# Fitting a minibinder to a DUF1572 protein

The target is a DUF1572 domain-containing protein from Paenibacillaceae, possibly just one domain of it. Its site is a helical surface of histidines, aromatic rings and charged side chains, bordered by loops.

Target sequence: MTSTLFTTYQSAVKTRLEEMKRTAEAAIGQLEDSALAWAPEPGSNSITVIVKHMSGNMISRWTEPFTTDGEKPDRNRDAEFIHEELDRAALLDRWEHGWSLFLGQIAALREEQLLTEITIKGRSVTVIEAIEKSLYHNAYHIGQIIYIAKQYRKDQWVSLS

Starting minibinder, 63 residues: MLRKLTPAELAYAREAFELWQENNPENDDDIEDDEVYGQIFRRAQLEGIAGARRFIEENGLDQ

A model of the two together, with the target as the first chain:
């Protein structure tokens, strides 16, 4: 039997993740394609980099999380952080793939799995800890996406809230 | 336009990040990893190995 606490938690996480995703997409939607490769400073990440990185992180963490390490050996993390111009559709396909995996794992979650230990970078963490770290990671980077988009748009920025 | 990293620059940046991880074995903060990783690669893209080395030295990553 699944507790009200668990169903409330599962629903709250799902809602937060969907809101975060939509908010980032709304920010990106105000930008022309060339703006996705723009960085506020030469040393700063562009939205393209952040989206590649978030996508790679979600795919790595949430592909078969109970049976494989959350840092996949075939992940090309280096390539995530290299500035490049990518086609918007290709970039957003990676984005959708990562979110689909993460949201799918939340939807399939069972209460007894929350305290199950899984492995990330060779270290044991509970599933609930892994979920909370991924929430934090996504929120941090979405904040960066919004701020970059806002800075690029200047007085043409349309508030998201 | 940002240029492609040379094989030497990529190897240097990757090795520098691995050394930093070895020096920070209890760090499980993905945000700090992202900031360090991104800066090493970005400095290499902008200023070559000299830029990445300067970032490493300024932040004590080669200790």
């Amino acid at each position: 039997m699944t507790s009200t606490l668990f169903t409330t938690y599962q629903s709250a996480v799902k809602t937060r993740l969907e809101e975060m995703k939509r908010t980032a997409e709304a920010a990106i939607g105000q930008l022309e394609d060339s703006a996705l490769a723009w960085a506020p400073e030469p040393g700063s990440n562009s939205i393209t980099v952040i989206v590649k990185h978030m996508s790679g992180n979600m795919i790595s963490r949430w592909t078969e999380p109970f049976t494989t390490d959350g840092e996949k050996p075939d992940r090309n993390r280096d390539a995530e952080f290299i500035h490049e111009e990518l086609d918007r559709a290709a970039l957003l396909d990676r984005w959708e793939h990562g979110w689909s995996l993460f949201l799918g794992q939340i939807a399939a979650l069972r209460e007894e799995q929350l305290l199950t230990e899984i492995t990330i970078k060779g270290r044991s963490v509970t599933v609930i800890e892994a979920i909370e770290k991924s929430l934090y990671h996504n929120a941090y980077h979405i904040g960066q996406i919004i701020y970059i988009a806002k800075q690029y748009r200047k007085d043409q920025w349309v508030s998201l809230s | 336009m940002l240029r492609k990293l040379t094989p030497a620059e990529l190897a240097y940046a990757r090795e520098a990040f691995e050394l930093w991880q070895e020096n920070n074995p209890e760090n499980d903060d993905d945000i700090e990893d992202d900031e360090v990783y991104g800066q090493i690669f970005r400095r290499a893209q902008l200023e070559g190995i000299a830029g990445a080395r300067r970032f490493i030295e300024e932040n004590g990553l080669d200790q």

All structures and binding outcomes here are computed predictions, not experimental measurements. Each design makes one replacement in the reference, meaning the best design so far.

## The histidine cluster and the acidic loop

Would D34→S, in the binder's helix 2, count as affinity maturation?

Result: No, it erodes predicted affinity. Binder D34 hydrogen-bonds to target H53, H137 and H141 and forms a salt bridge with target R77. With serine, the binder cannot be placed reliably. A short, neutral hydroxyl probably cannot serve all those partners.

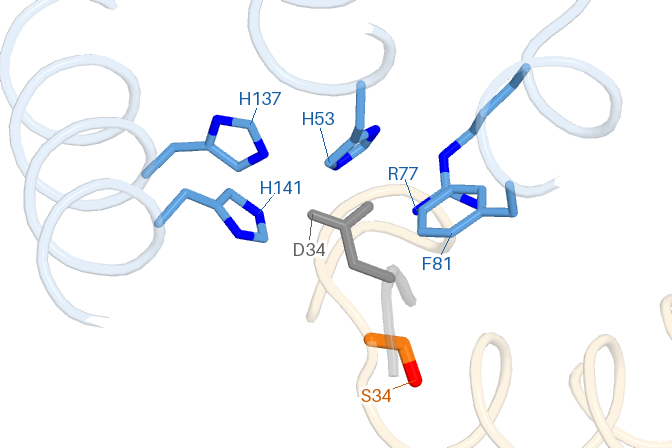
D34→S near target H53, R77, H137 and H141, with the old side chain gray, the new one orange and target residues blue. Throughout, dashed lines are the polar contacts of just the one model drawn; the text counts only contacts that most of the models share.

Should D30→Y, in the loop before helix 2, raise or lower binding?

Result: Lower it, the prediction says. Binder D30 pairs with positively charged target R61 and K121, whereas the tyrosine design has no dependable bound structure. Lost charge or added bulk could be responsible.

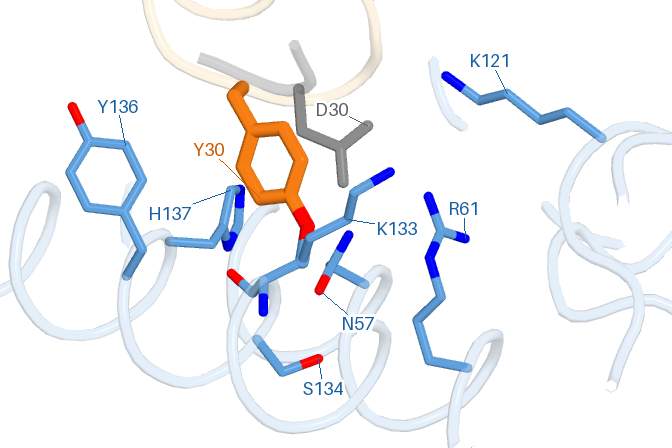
D30→Y among target residues including R61, K121 and K133.

## Along helix 2

How does binding respond to R42→Q?

Result: Predicted binding improves, and this design becomes the reference. Binder R42 lies against target P42, G43 and H83, hydrogen-bonding to H83 and the S44 backbone. Glutamine stays against target G43 but bonds to N45 and the F81 backbone. A shorter amide, able to both donate and accept hydrogen bonds, may suit this spot better.

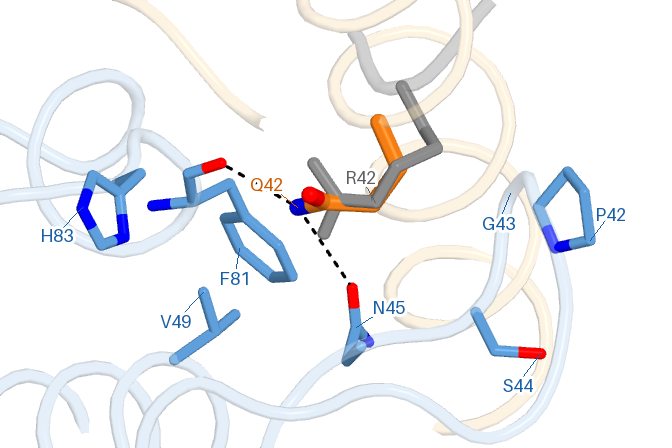
R42→Q with target G43, S44, N45, F81 and H83.

Is D34→A an affinity-maturing replacement?

Result: No, modelled affinity falls. Alanine touches target H53 and F81, and its backbone bonds to target N45. That apparently cannot make up for losing the histidine hydrogen bonds and the salt bridge to target R77.

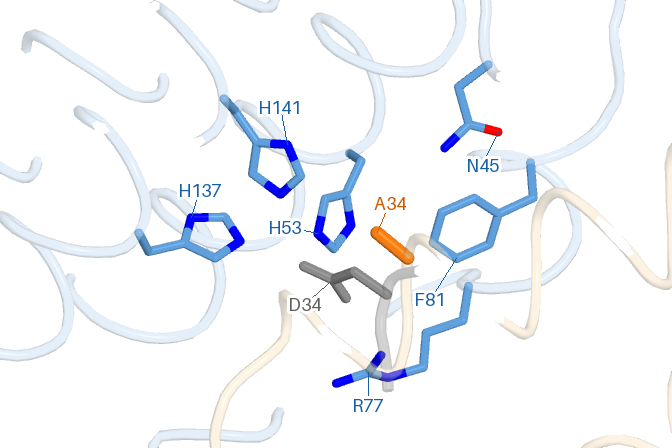
D34→A with target N45, H53, R77 and F81.

Relative to the reference, which way would D34→T move binding?

Result: Sharply down, by prediction, and no trustworthy complex emerges. Threonine lacks the charge that pairs with target R77, and its branch next to the backbone may also strain the helix.

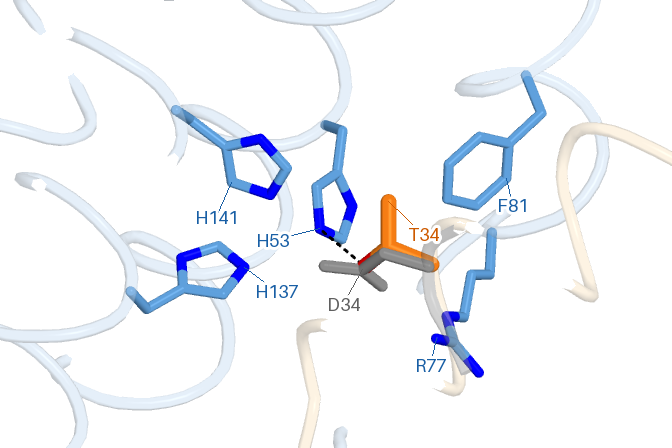
D34→T with target H53, R77, H137 and H141.

What is the binding outcome of Q45→R?

Result: Impaired binding is predicted. Binder Q45 hydrogen-bonds to the backbone of target F81 and H83 and rests on I82. Arginine merely leans on target H83. Salt bridges appear elsewhere, but the lost backbone bonds seem to matter more.

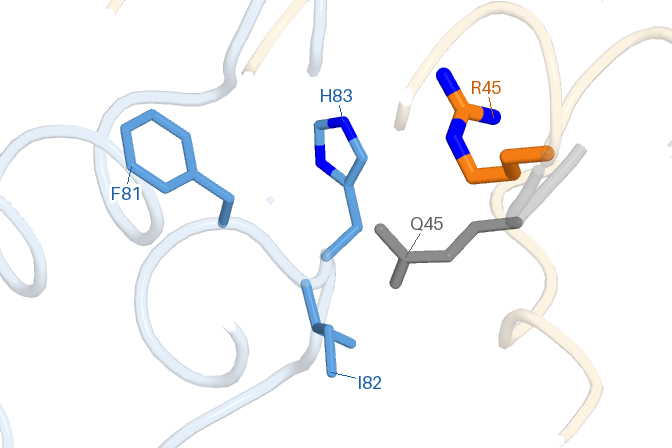
Q45→R beside target F81, I82 and H83.

Does E35→D mature affinity?

Result: No, computed affinity declines. Binder E35 lies against target Y140 and hydrogen-bonds to it and to Q144. Aspartate keeps the charge but is one carbon shorter, and the binder's placement becomes uncertain. Reduced reach or a weaker preference for helices could explain this.

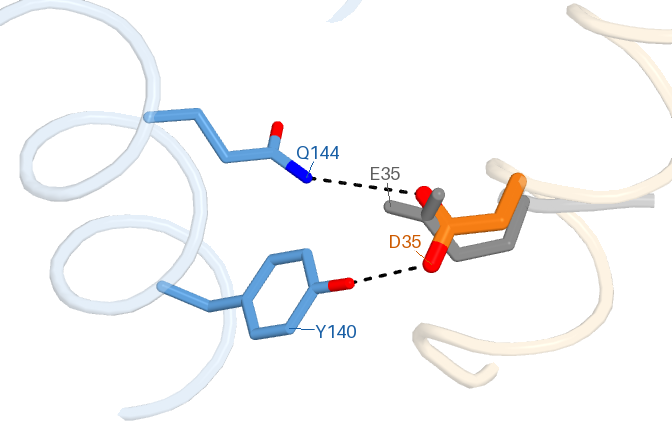
E35→D beside target Y140 and Q144.

Would we expect Y37→S to raise or lower binding?

Result: Raise it, in the model, so S37 joins Q42 in the reference. Tyrosine spreads over target R77, D78 and F81 and hydrogen-bonds to D78. Serine still touches target F81 and now bonds to R77, while binder D28 and D33 gain salt bridges to target K133 and K121, respectively. A small polar group may let the helix sit more comfortably.

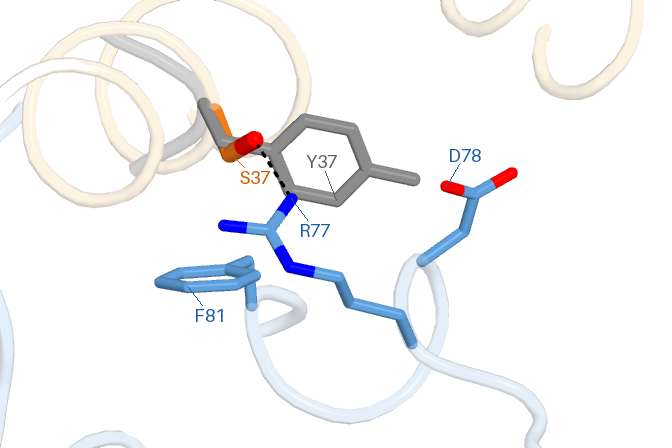
Y37→S with target R77, D78 and F81.

## Around the start of helix 2

How would we characterise binding after I31→Y?

Result: As weaker, by prediction. Binder I31 nestles against target Y136, H137 and Y140, and tyrosine keeps only Y140. The larger ring probably fits this aromatic patch poorly.

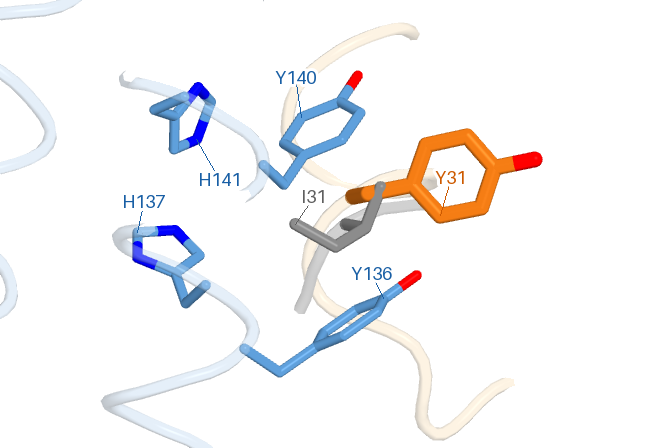
I31→Y with target Y136, H137, Y140 and H141.

Would the loop replacement D28→A mature affinity?

Result: No, predicted affinity stays about level, and the reference stands. Binder D28 holds target K133 through a salt bridge and a backbone hydrogen bond, while alanine only grazes it. That pairing appears dispensable.

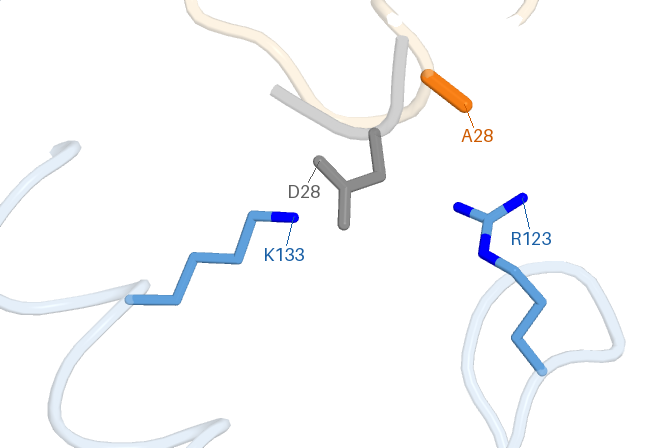
D28→A near target R123 and K133.

Should S37→L strengthen or weaken binding?

Result: Weaken it greatly, the model says. Leucine keeps contact with target F81 but cannot replace serine's hydrogen bond to R77, and binder Q42 loses its bond to target N45. Nonpolar bulk here may disturb the seating of the helix.

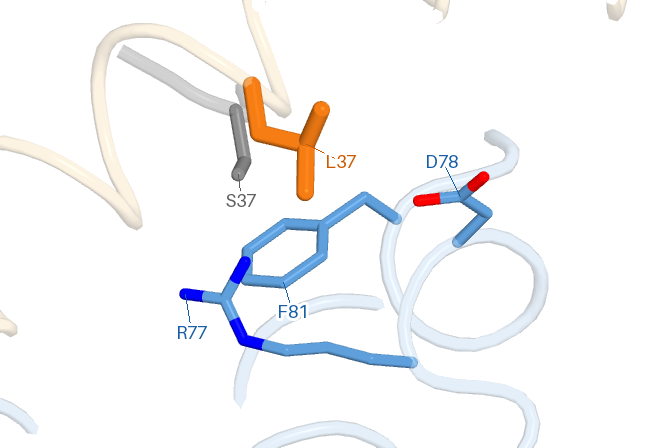
S37→L with target R77, D78 and F81.

What does I31→V do to binding?

Result: Predicted binding is essentially unchanged, so the reference keeps I31. Valine still meets target Y136, H137 and Y140, suggesting that isoleucine's extra carbon adds little.

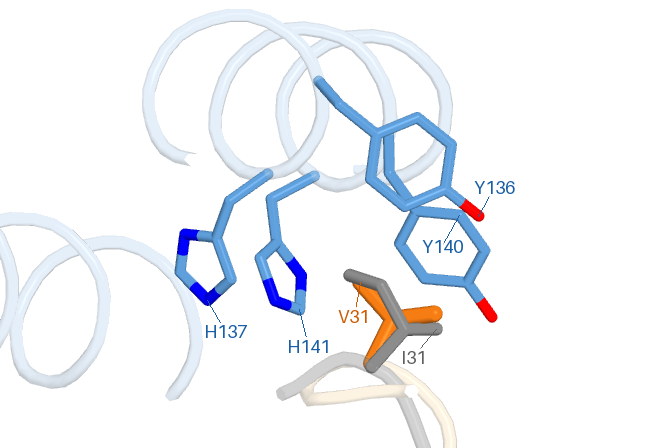
I31→V with target Y136, H137, Y140 and H141.

With binder Q42 and S37 in place, does D34→S mature affinity?

Result: No, computed affinity drops steeply. Once again, no reliable complex is found. The replacements carried forward apparently do not relieve the need for aspartate's bonds to the target histidines and R77.

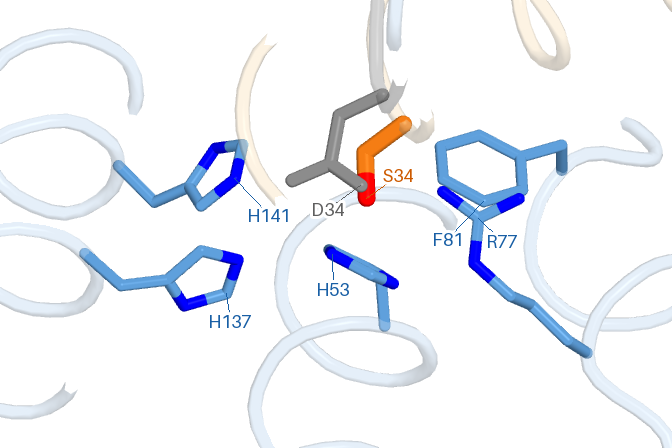
D34→S, laid onto the earlier design's pose, with target H53, R77, H137 and H141.

## The N-terminal loop and helix 2

Would L2→Y, in the binder's N-terminal loop, raise or lower binding?

Result: A large rise is predicted, and the reference takes on Y2. Leucine rests on target H83 and E84. Tyrosine keeps target H83 and adds a hydrogen bond to the G43 backbone, plausibly tying the binder to two target loops.

Distant contacts shift too, and may contribute. Binder F17 meets target R77, binder D28 moves its salt bridge from target K133 to R61, and binder D30 gives up its bridges to target R61 and K121.

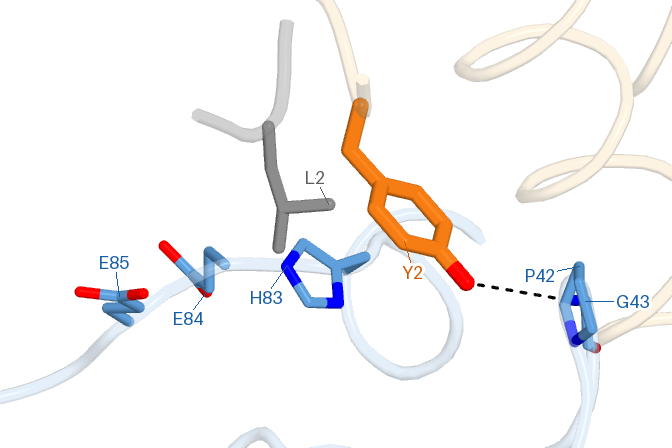
L2→Y with target P42, G43, H83 and E84.

How does binding fare with S37→I?

Result: It is predicted to suffer. Isoleucine touches target D78 and F81 but, like leucine, loses the hydrogen bond to R77. Binder F17 also loses contact with that arginine. Hydrophobic contact again seems a poor substitute for a small hydroxyl.

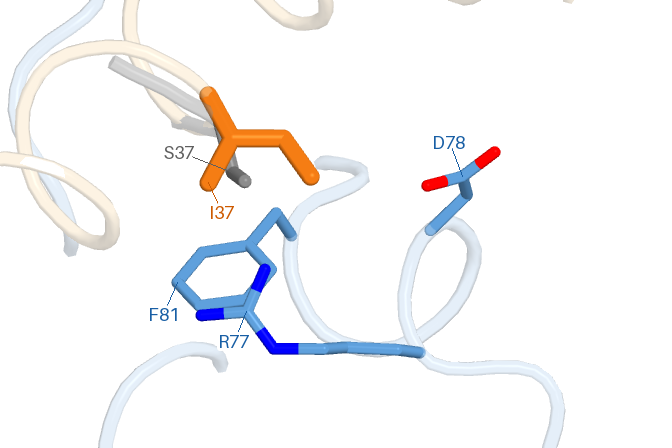
S37→I with target R77, D78 and F81.

Is D33→L, early in helix 2, affinity-maturing?

Result: No, modelled affinity falls a long way. Aspartate only brushes target R77, and leucine only brushes R77 and K121, so direct contacts do not explain the loss. The effect may be indirect, since binder F17, P25 and D28 lose interactions with target R77, R123 and R61, respectively.

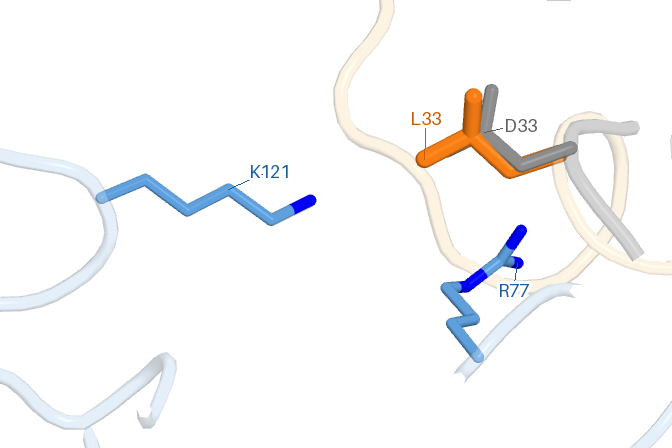
D33→L near target R77 and K121.

## The whole interface

The best design combines L2→Y, Y37→S and R42→Q, and is predicted to bind far better than the start, with a confidently modelled interface.

Final sequence: MYRKLTPAELAYAREAFELWQENNPENDDDIEDDEVSGQIFQRAQLEGIAGARRFIEENGLDQ

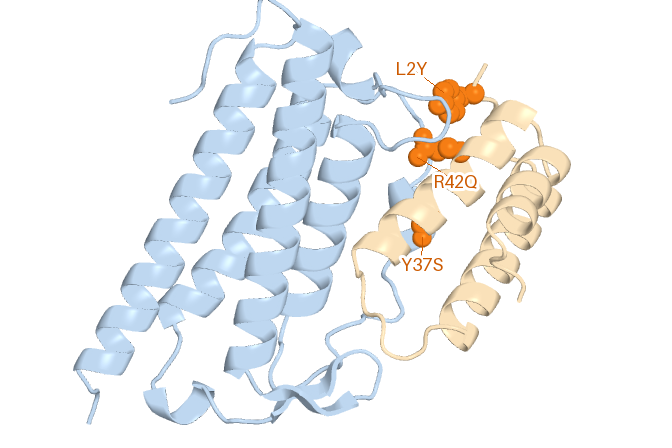
The final complex, with the target pale blue, the binder pale orange and the side chains that differ from the start as orange spheres.

What does this target want from a binder? At the centre, the predictions favor aspartate at binder position 34, facing target H53, H141 and R77. Nearby, they favor a compact hydrophobic residue at binder 31, isoleucine or valine, against target Y136 and Y140, and a small hydroxyl at binder 37 to engage target R77.

Along the target's loops, they favor side chains that hydrogen-bond to backbone: tyrosine at binder 2, and glutamine over arginine at 42 and 45. They also favor keeping binder D30, D33 and E35, though the reasons are less clear, while D28 tolerates alanine in the design where it is tested.

The predictions argue against serine, alanine or threonine at binder 34, tyrosine at 30 or 31, leucine at 33, a shorter acid at 35, and bulky side chains at 37.